The difficulty of this site was that it asked for two kinds of chemistry at once. Helices offered a greasy surface built from F35, V36, L114 and L117, while acidic side chains stood close by: E52, E106, D115, D118 and D119. Beyond them ran a loop carrying W123, P124 and I125. A binder had to bury oily side chains against the first and third of these without wasting the charge of the second.

The target was the DUF7344 domain-containing protein from Haloarculaceae, possibly one domain of it. The binder was a nanobody, numbered sequentially along the chain shown. All structures and outcomes here were computed, not measured, so every effect on binding is a prediction.

Target: MSPASDGGSDTSLSREEMYSLLASRWRRYTLYCLFVYTTPVSLATVADTVAEFEHGVPAETIPDERLTVYMRLYHTHVPKLASAGVVDYDQSEDTLSPDTGLAQLEPYLRADALDDLDDHGSWPIER

Starting binder: QVQLVESGGGLVQAGGSLRLSCAASGYTFVIFAMGWFRQAPGKEREGVAAMKSKDDSTLYADSVKGRFTISRDKGKNTVYLQMDSLKPEDTATYYCAARTLPSGIGSWDHWGQGTQVTVSS

Predicted structure:
């Protein structure tokens, strides 16, 4: 006789959970990185990218802002995404990968991407 | 993982037309702009035309306005450059380029291998 022990996780997101996860601009930028970079991707690389999207300049020119982004990703946004089953955070390597819940968010991220990708200045046609 | 492949280049008489195509593949929803650049031998690469993904707004180099038209298909994965009233000075290697979500400011971060356009007099 074997008692059933169901410790299975349910990664299906409710509508309320999806809205909450997508409400933060920095969480959306983080998720876009998971489509563009080869994963696992370092949290440092993600923080660089998020800082560049947010501030419109290379991350190397804004080290304090980049550090602020990294700390917010590490302490707030990554834990929220990971607990929802959207990203897999490897603490020993400090890397992110997609988790199974990301697929549920993808249609909304596609719709938001064009609005989120506002031009960060004139887009030159020369050079 | 965005990849761009150009086609449609060739030899054409002055006054003629060509249509270049650029097919994008991979995670194309992260592309927020696509465009065409060209480089003639011994010259610097220059921008020709660009189109934003968000609203299809376009930008053209002064040297091609009224002669070249950038457009895209309904799936937004292929952009075209219709080149009319071609002149010998349009002779160049034409490159498709894209700007994507992780791109730096003012940077075109994905490029095709180029297609040759030769306009004879």
């Amino acid at each position: 006789m074997s008692p059933a022990s169901d410790g299975g996780s349910d990664t299906s997101l409710s509508r309320e959970e999806m809205y909450s996860l997508l409400a933060s601009r920095w969480r959306r930028y983080t998720l876009y990185c998971l489509f563009v970079y080869t994963t696992p991707v370092s949290l440092a690389t993600v923080a660089d990218t998020v800082a560049e999207f947010e501030h419109g300049v290379p991350a190397e020119t804004i080290p304090d802002e980049r550090l602020t982004v990294y700390m917010r990703l590490y302490h707030t946004h990554v834990p929220k995404l990971a607990s929802a089953g959207v990203v897999d955070y490897d603490q020993s390597e400090d890397t992110l990968s997609p988790d199974t819940g990301l697929a549920q968010l993808e249609p909304y991220l596609r719709a938001d991407a064009l609005d989120d990708l506002d031009d960060h200045g004139s887009w030159p046609i020369e050079r | 993982q965005v990849q761009l492949v150009e086609s449609g280049g060739g030899l054409v008489q002055a006054g003629g037309s060509l249509r270049l195509s650029c097919a994008a593949s991979g995670y194309t929803f992260v592309i927020f702009a696509m465009g065409w650049f060209r480089q003639a031998p011994g010259k610097e690469r220059e921008g020709v035309a660009a189109m934003k993904s968000k609203d299809d707004s376009t930008l053209y180099a002064d040297s091609v306005k009224g002669r070249f038209t950038i457009s895209r298909d309904k799936g937004k994965n292929t952009v075209y450059l219709q080149m009319d009233s071609l002149k010998p000075e349009d002779t160049a290697t034409y490159y498709c380029a894209a700007r994507t979500l992780p791109s730096g400011i003012g940077s075109w971060d994905h490029w095709g291998q180029g297609t040759q356009v030769t306009v004879s007099s």

In the starting model, the first binding loop (CDR1) set Y27, F29, V30 and F32 against the helices. The second (CDR2) placed K52 by D119 and W123, and the third (CDR3) pushed L101, P102 and I105 into the target's middle. Each mutant was built on the baseline, the best design so far, and replaced it only if predicted to bind better.

The first mutant carried Y to L at position 27 and K to Y at position 54. In the baseline, Y27 lay on the target's F35 and K54 on its L114. With both substitutions made, binding would probably be compromised, and the baseline stayed. The model gave no reliable placement, so there were no new contacts to read. Losing a positive charge near D115 and D118 may have hurt, but the pair was not separated.

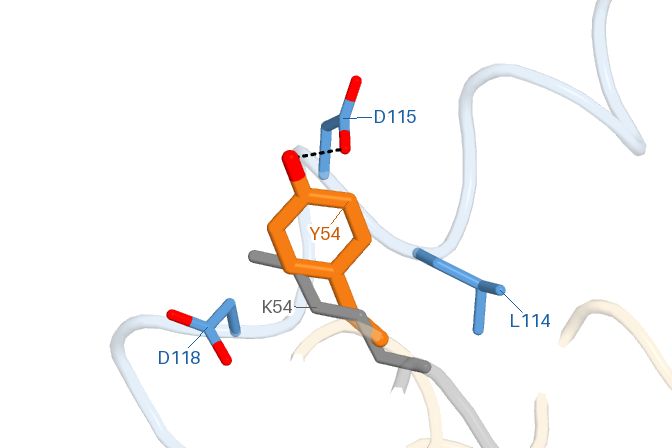
K to Y at position 54, old side chain gray and new one orange, with the target's L114, D115 and D118 in blue. Here and below, any dashes link polar atoms that lie close in one sampled model; the text follows the consensus of the predictions, so the two can differ.

Next came F to I at position 29 with G to R at position 104. F29 sat in CDR1 against F35 and R110; G104, in CDR3, only grazed E52. The double mutant was annotated as affinity-preserving, a prediction that left the baseline in place. I29 was modelled against F35, E106, L109 and R110, and R104 against E52. Isoleucine is also bulky and oily, which probably let it stand in for phenylalanine here.

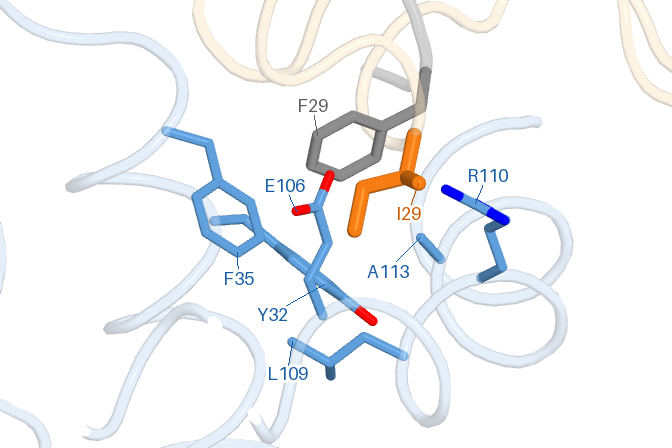
F to I at position 29, with the target's Y32, F35, E106, L109, R110 and A113.

The same position was then tested alone with a charge: F to D at position 29, replacing the ring that rested on F35 and R110. For this mutant, we'd expect binding to be weaker than the baseline's, so F29 was kept. No trustworthy pose emerged. A likely reason is that aspartate is small and charged, a poor replacement for an oily ring beside F35.

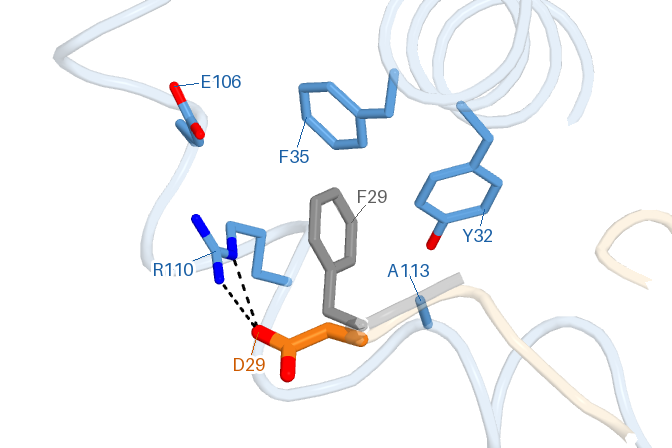
F to D at position 29, with the target's Y32, F35, E106, R110 and A113.

F to H at position 29 kept a ring but made it smaller and more polar, again in place of the contacts with F35 and R110. If this substitution were made, binding would probably be compromised; the baseline held. The modelled complex was too uncertain to show what H29 touched. The added polarity probably suited the greasy surroundings badly, so being aromatic was not enough.

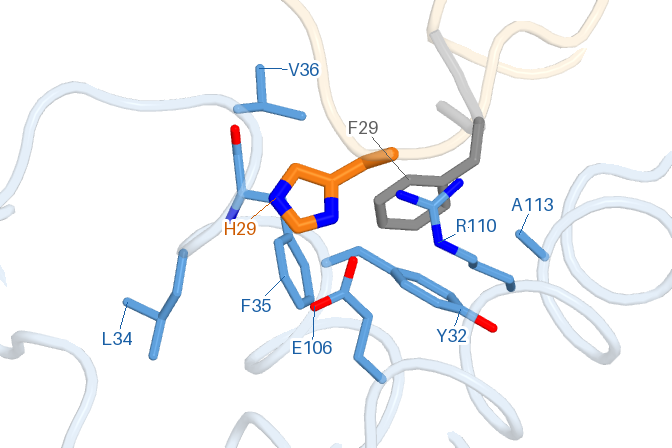
F to H at position 29, laid onto the earlier design's pose, with the target's Y32, L34, F35, V36, E106, R110 and A113.

Another double mutant joined F to A at position 29 with F to W at position 32. F29 covered F35 and R110, while F32, also in CDR1, lay on L117. The pair was annotated as affinity-lowering in the predictions, and neither substitution was carried forward. The interface could not be modelled with confidence. Alanine is oily but small, so it probably left much of F29's surface unfilled; what W32 contributed remained unknown.

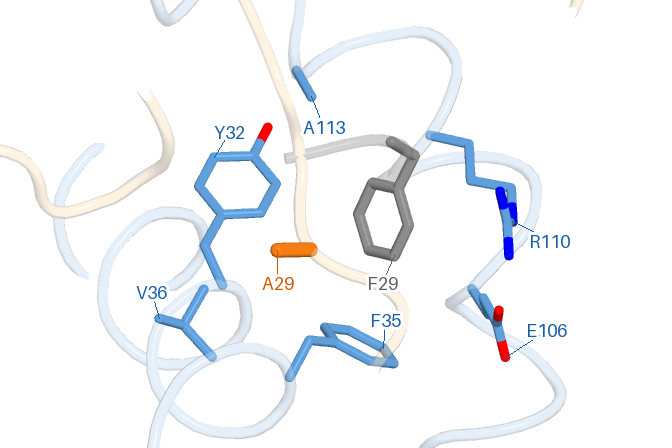
F to A at position 29, laid onto the earlier design's pose, with the target's Y32, F35, V36, E106, R110 and A113.

In CDR2, S to I at position 53 swapped a small polar residue, in only slight contact with L114, for a larger oily one. For this mutant, we'd expect binding to be weaker than the baseline's, and S53 remained. On paper isoleucine should like L114, but no dependable pose came back. The extra bulk may have been hard to fit, though the contacts could not confirm it.

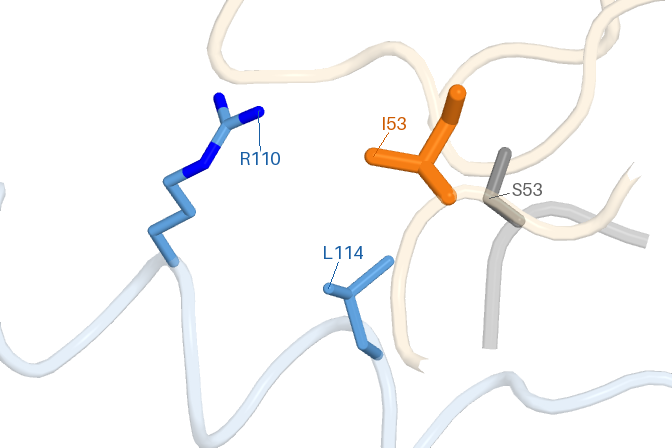
S to I at position 53, with the target's R110 and L114.

K to V at position 52 removed a charge from CDR2. K52 had formed a salt bridge with D119 and rested on W123. If this substitution were made, binding would probably be untouched, and the baseline was not changed. V52 still lay on W123 but had no charge to offer D119. Contact with the tryptophan may have made up for the lost salt bridge.

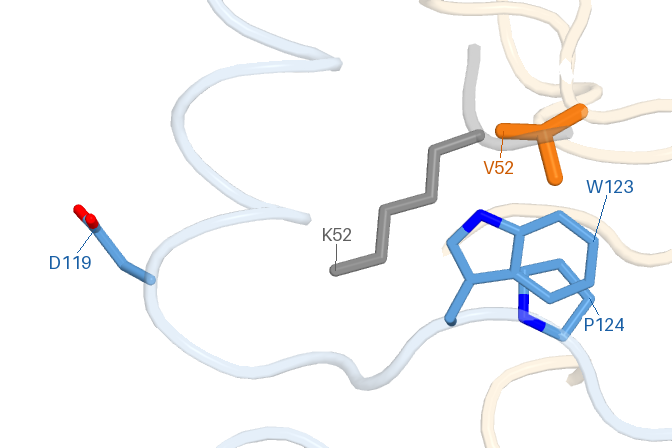
K to V at position 52, with the target's D119, W123 and P124.

At the outer edge of CDR2, L to Y at position 59 replaced a side chain that rested on I125. The mutant was annotated as affinity-enhancing, again a prediction, and Y59 entered the baseline. The tyrosine reached P124 as well as I125. Its larger aromatic surface probably suited this loop. Elsewhere in the model A50 gained I125 and S53 gained L114, while L101 gave up Y32, F53 and L117.

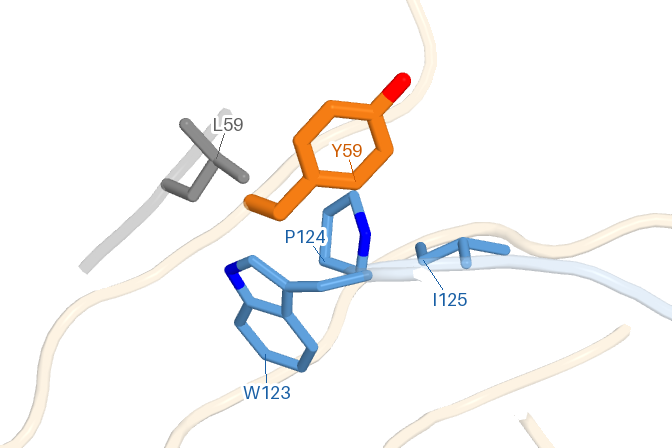
L to Y at position 59, with the target's W123, P124 and I125.

On the new baseline, F29 covered F35, E106, L109, R110 and A113, and F32 lay on L117. The next mutant made both polar: F to Q at position 29 and F to H at position 32. For this pair, we'd expect binding to be much weaker than the baseline's, so both phenylalanines stayed. The partners could not be docked together convincingly. Glutamine at 29 was probably too polar for that patch, but H32 shared in the loss.

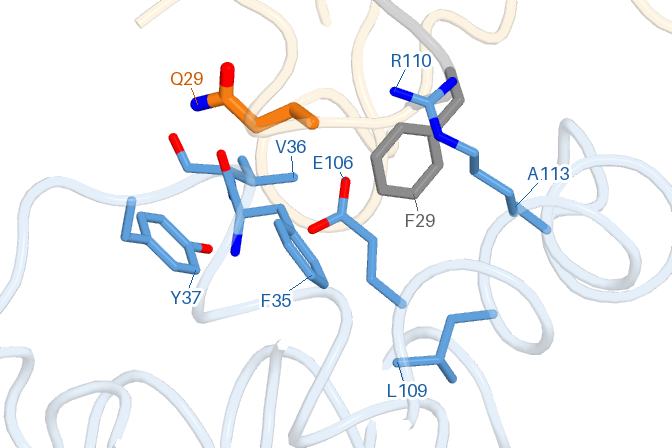
F to Q at position 29, laid onto the earlier design's pose, with the target's F35, V36, Y37, E106, L109, R110 and A113.

Attention moved to CDR3, with L to Y at position 101 and P to L at position 102. L101 then made only light contact with V36 and Y37, and P102 lay on F53. If both substitutions were made, binding would probably be compromised; the baseline was unchanged. No settled interface was predicted. Two bulkier neighbors may have crowded the loop, but nothing in the model tells which mattered.

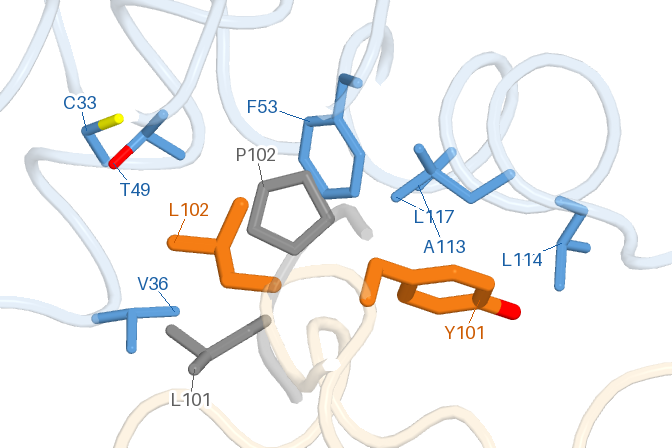
L to Y at position 101 and P to L at position 102, with the target's C33, V36, T49, F53, A113, L114 and L117.

F to R at position 29 came with G to S at position 104. F29 still covered F35, E106, L109, R110 and A113, while G104 had no steady contact. This mutant was annotated as affinity-lowering by prediction, and the baseline went on without it. Once more the pose was unreliable. Arginine put a positive charge where an oily ring had been, near the target's own R110, which probably counted against it.

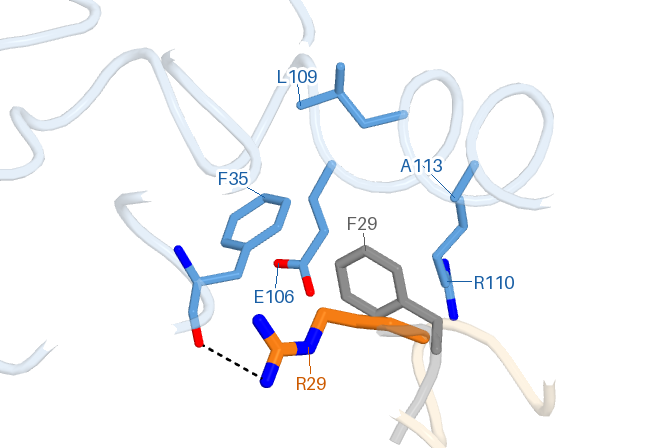
F to R at position 29, with the target's F35, E106, L109, R110 and A113.

Two arginines arrived together: K to R at position 52 and P to R at position 102. K52 lay against D119 and W123, and P102 against F53. For this mutant, we'd expect binding to be much stronger than the baseline's, and both arginines were carried forward. R52 formed salt bridges with D118 and D119 while keeping W123; R102 lay along V36 and Y37. L101 regained F53 and L117, though K54 lost its salt bridge with D115. Positive charge facing the acidic loop probably helped, but the two substitutions were never separated.

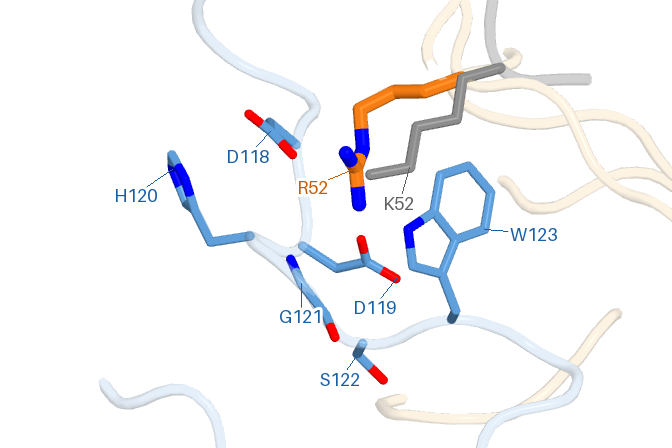
K to R at position 52, with the target's D118, D119, H120, G121, S122 and W123.

S to I at position 53 returned, now with T to V at position 100. S53 barely met L114, and T100 rested on V36. If both were made, binding would probably be compromised, and neither was kept. This time the pose was readable: I53 lay on L114 and V100 on V36. K54 even regained D115, but R99 lost its side-chain hydrogen bond to the backbone of S122. Those contacts alone do not account for the drop.

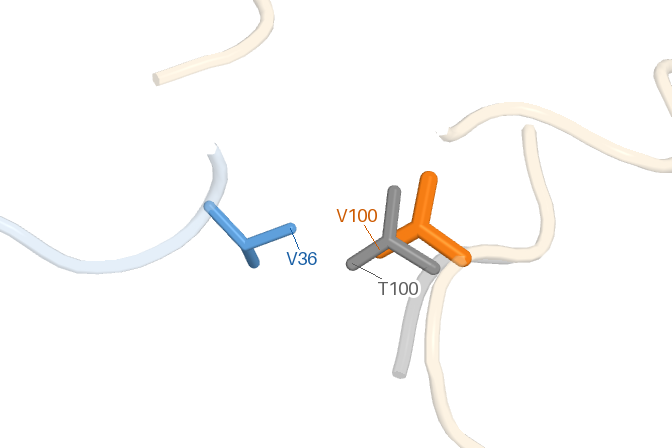
T to V at position 100, with the target's V36.

T to I at position 100 was paired with G to Y at position 104. T100 lay on V36; G104 just brushed E52. The mutant was annotated as strongly affinity-lowering, as a prediction, and the baseline stood. I100 kept V36, yet Y104 only skimmed V57 and P58, and R99 again lost the backbone of S122. A large ring in place of glycine, gaining so little contact, may have disturbed the loop.

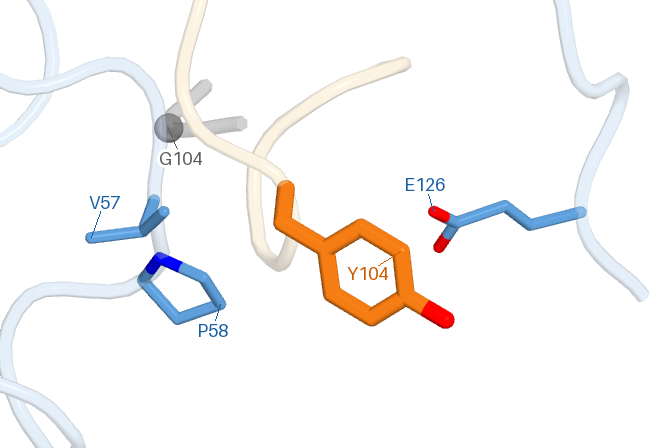
G to Y at position 104, with the old binder laid onto the new pose and the target's V57, P58 and E126.

R to I at position 102 and W to F at position 108 followed. R102 lay on V36 and Y37, and W108, late in CDR3, on P124. For this mutant, we'd expect binding to be on par with the baseline's, so R102 and W108 remained. I102 touched the same two residues as the arginine, and F108 lightly touched I125. An oily side chain can probably serve beside V36 and Y37 too.

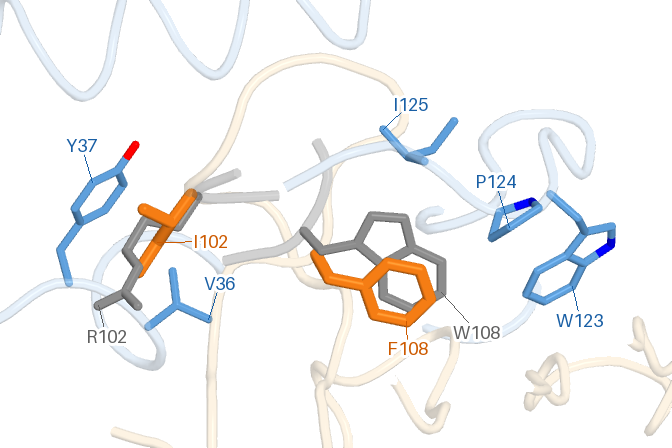
R to I at position 102 and W to F at position 108, with the target's V36, Y37, W123, P124 and I125.

I to T at position 31 altered a CDR1 residue that had no steady contact with the target. If this substitution were made, binding would probably be compromised, and I31 was retained. T31 had no steady contact either, and the only listed change was a new hydrogen bond between the backbones of Q1 and F35. The contacts do not explain the result.

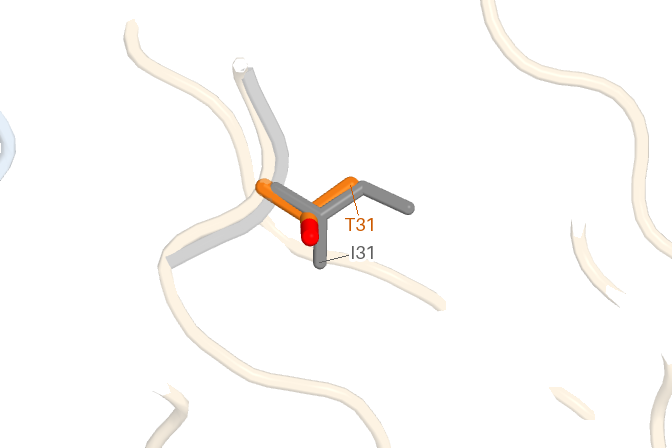
I to T at position 31, with no target residue close enough to be drawn.

F to Y at position 32 added a hydroxyl group to a ring that lay on F53 and L117. The mutant was annotated as affinity-lowering, on prediction alone, and F32 stayed. Y32 kept L117 but lost F53, and R99 lost its hydrogen bond to the backbone of S122. The new polar group may have sat poorly beside F53.

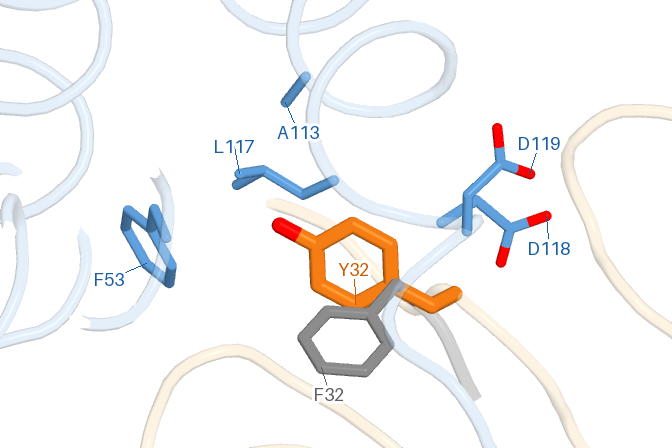
F to Y at position 32, with the target's F53, A113, L117, D118 and D119.

F to Q at position 32 was then joined with W to F at position 108. F32 lay on F53 and L117, and W108 on P124. For this mutant, we'd expect binding to be stronger than the baseline's, and both substitutions were adopted. Q32 lay along L114 and L117, and F108 on I125. K54 paired with D115 and R102 with E52, and these added salt bridges probably helped. How much each substitution gave is unknown.

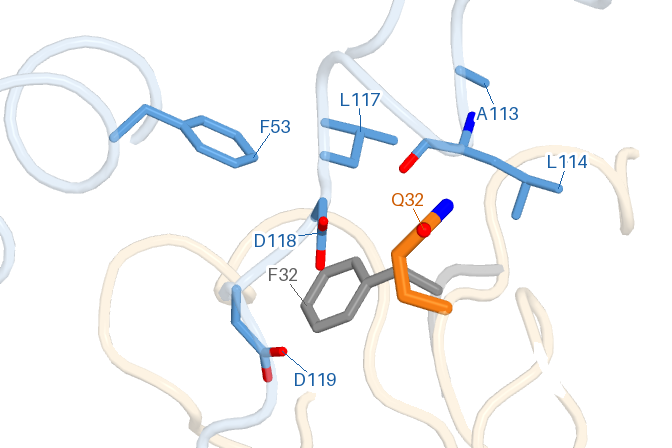
F to Q at position 32, with the target's F53, A113, L114, L117, D118 and D119.

That last mutant was the best overall, predicted to bind far better than the start. It carried F32Q, K52R, L59Y, P102R and W108F.

Final binder: QVQLVESGGGLVQAGGSLRLSCAASGYTFVIQAMGWFRQAPGKEREGVAAMRSKDDSTYYADSVKGRFTISRDKGKNTVYLQMDSLKPEDTATYYCAARTLRSGIGSFDHWGQGTQVTVSS

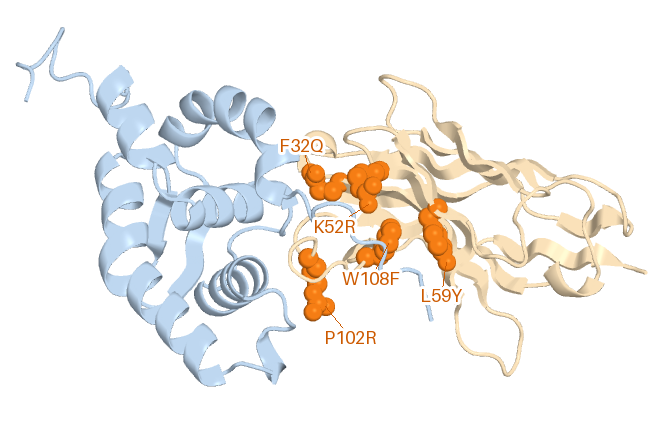
The whole final complex, target pale blue and binder pale orange, with the side chains that differ from the start as orange spheres.

The predictions favor a binder that answers each part of this site in kind. Position 29 needs a large oily side chain against F35, L109 and A113: isoleucine was tolerated alongside G104R, while D and H alone, and A, Q and R in pairs, all fared worse. Position 59 is best served by tyrosine, which in the final model met W123 and I125.

Toward the acids, positive charge looks useful. In the final model R52 and R99 paired with D119, K54 with D115 and D118, and R102 with E52. The need is not absolute: V52 held level before the arginines came in, and I102 did so alongside W108F. Position 32 is less settled. Glutamine was favored together with F108, tyrosine alone was not, and W and H were tried only beside losses at 29.

The predictions advise against isoleucine at 53, which did worse both alone and with T100V, and against threonine at 31, for reasons the contacts leave open. Bulk at 104 deserves caution: tyrosine there came with a large loss, though T100I was present too, while arginine was tolerated beside F29I.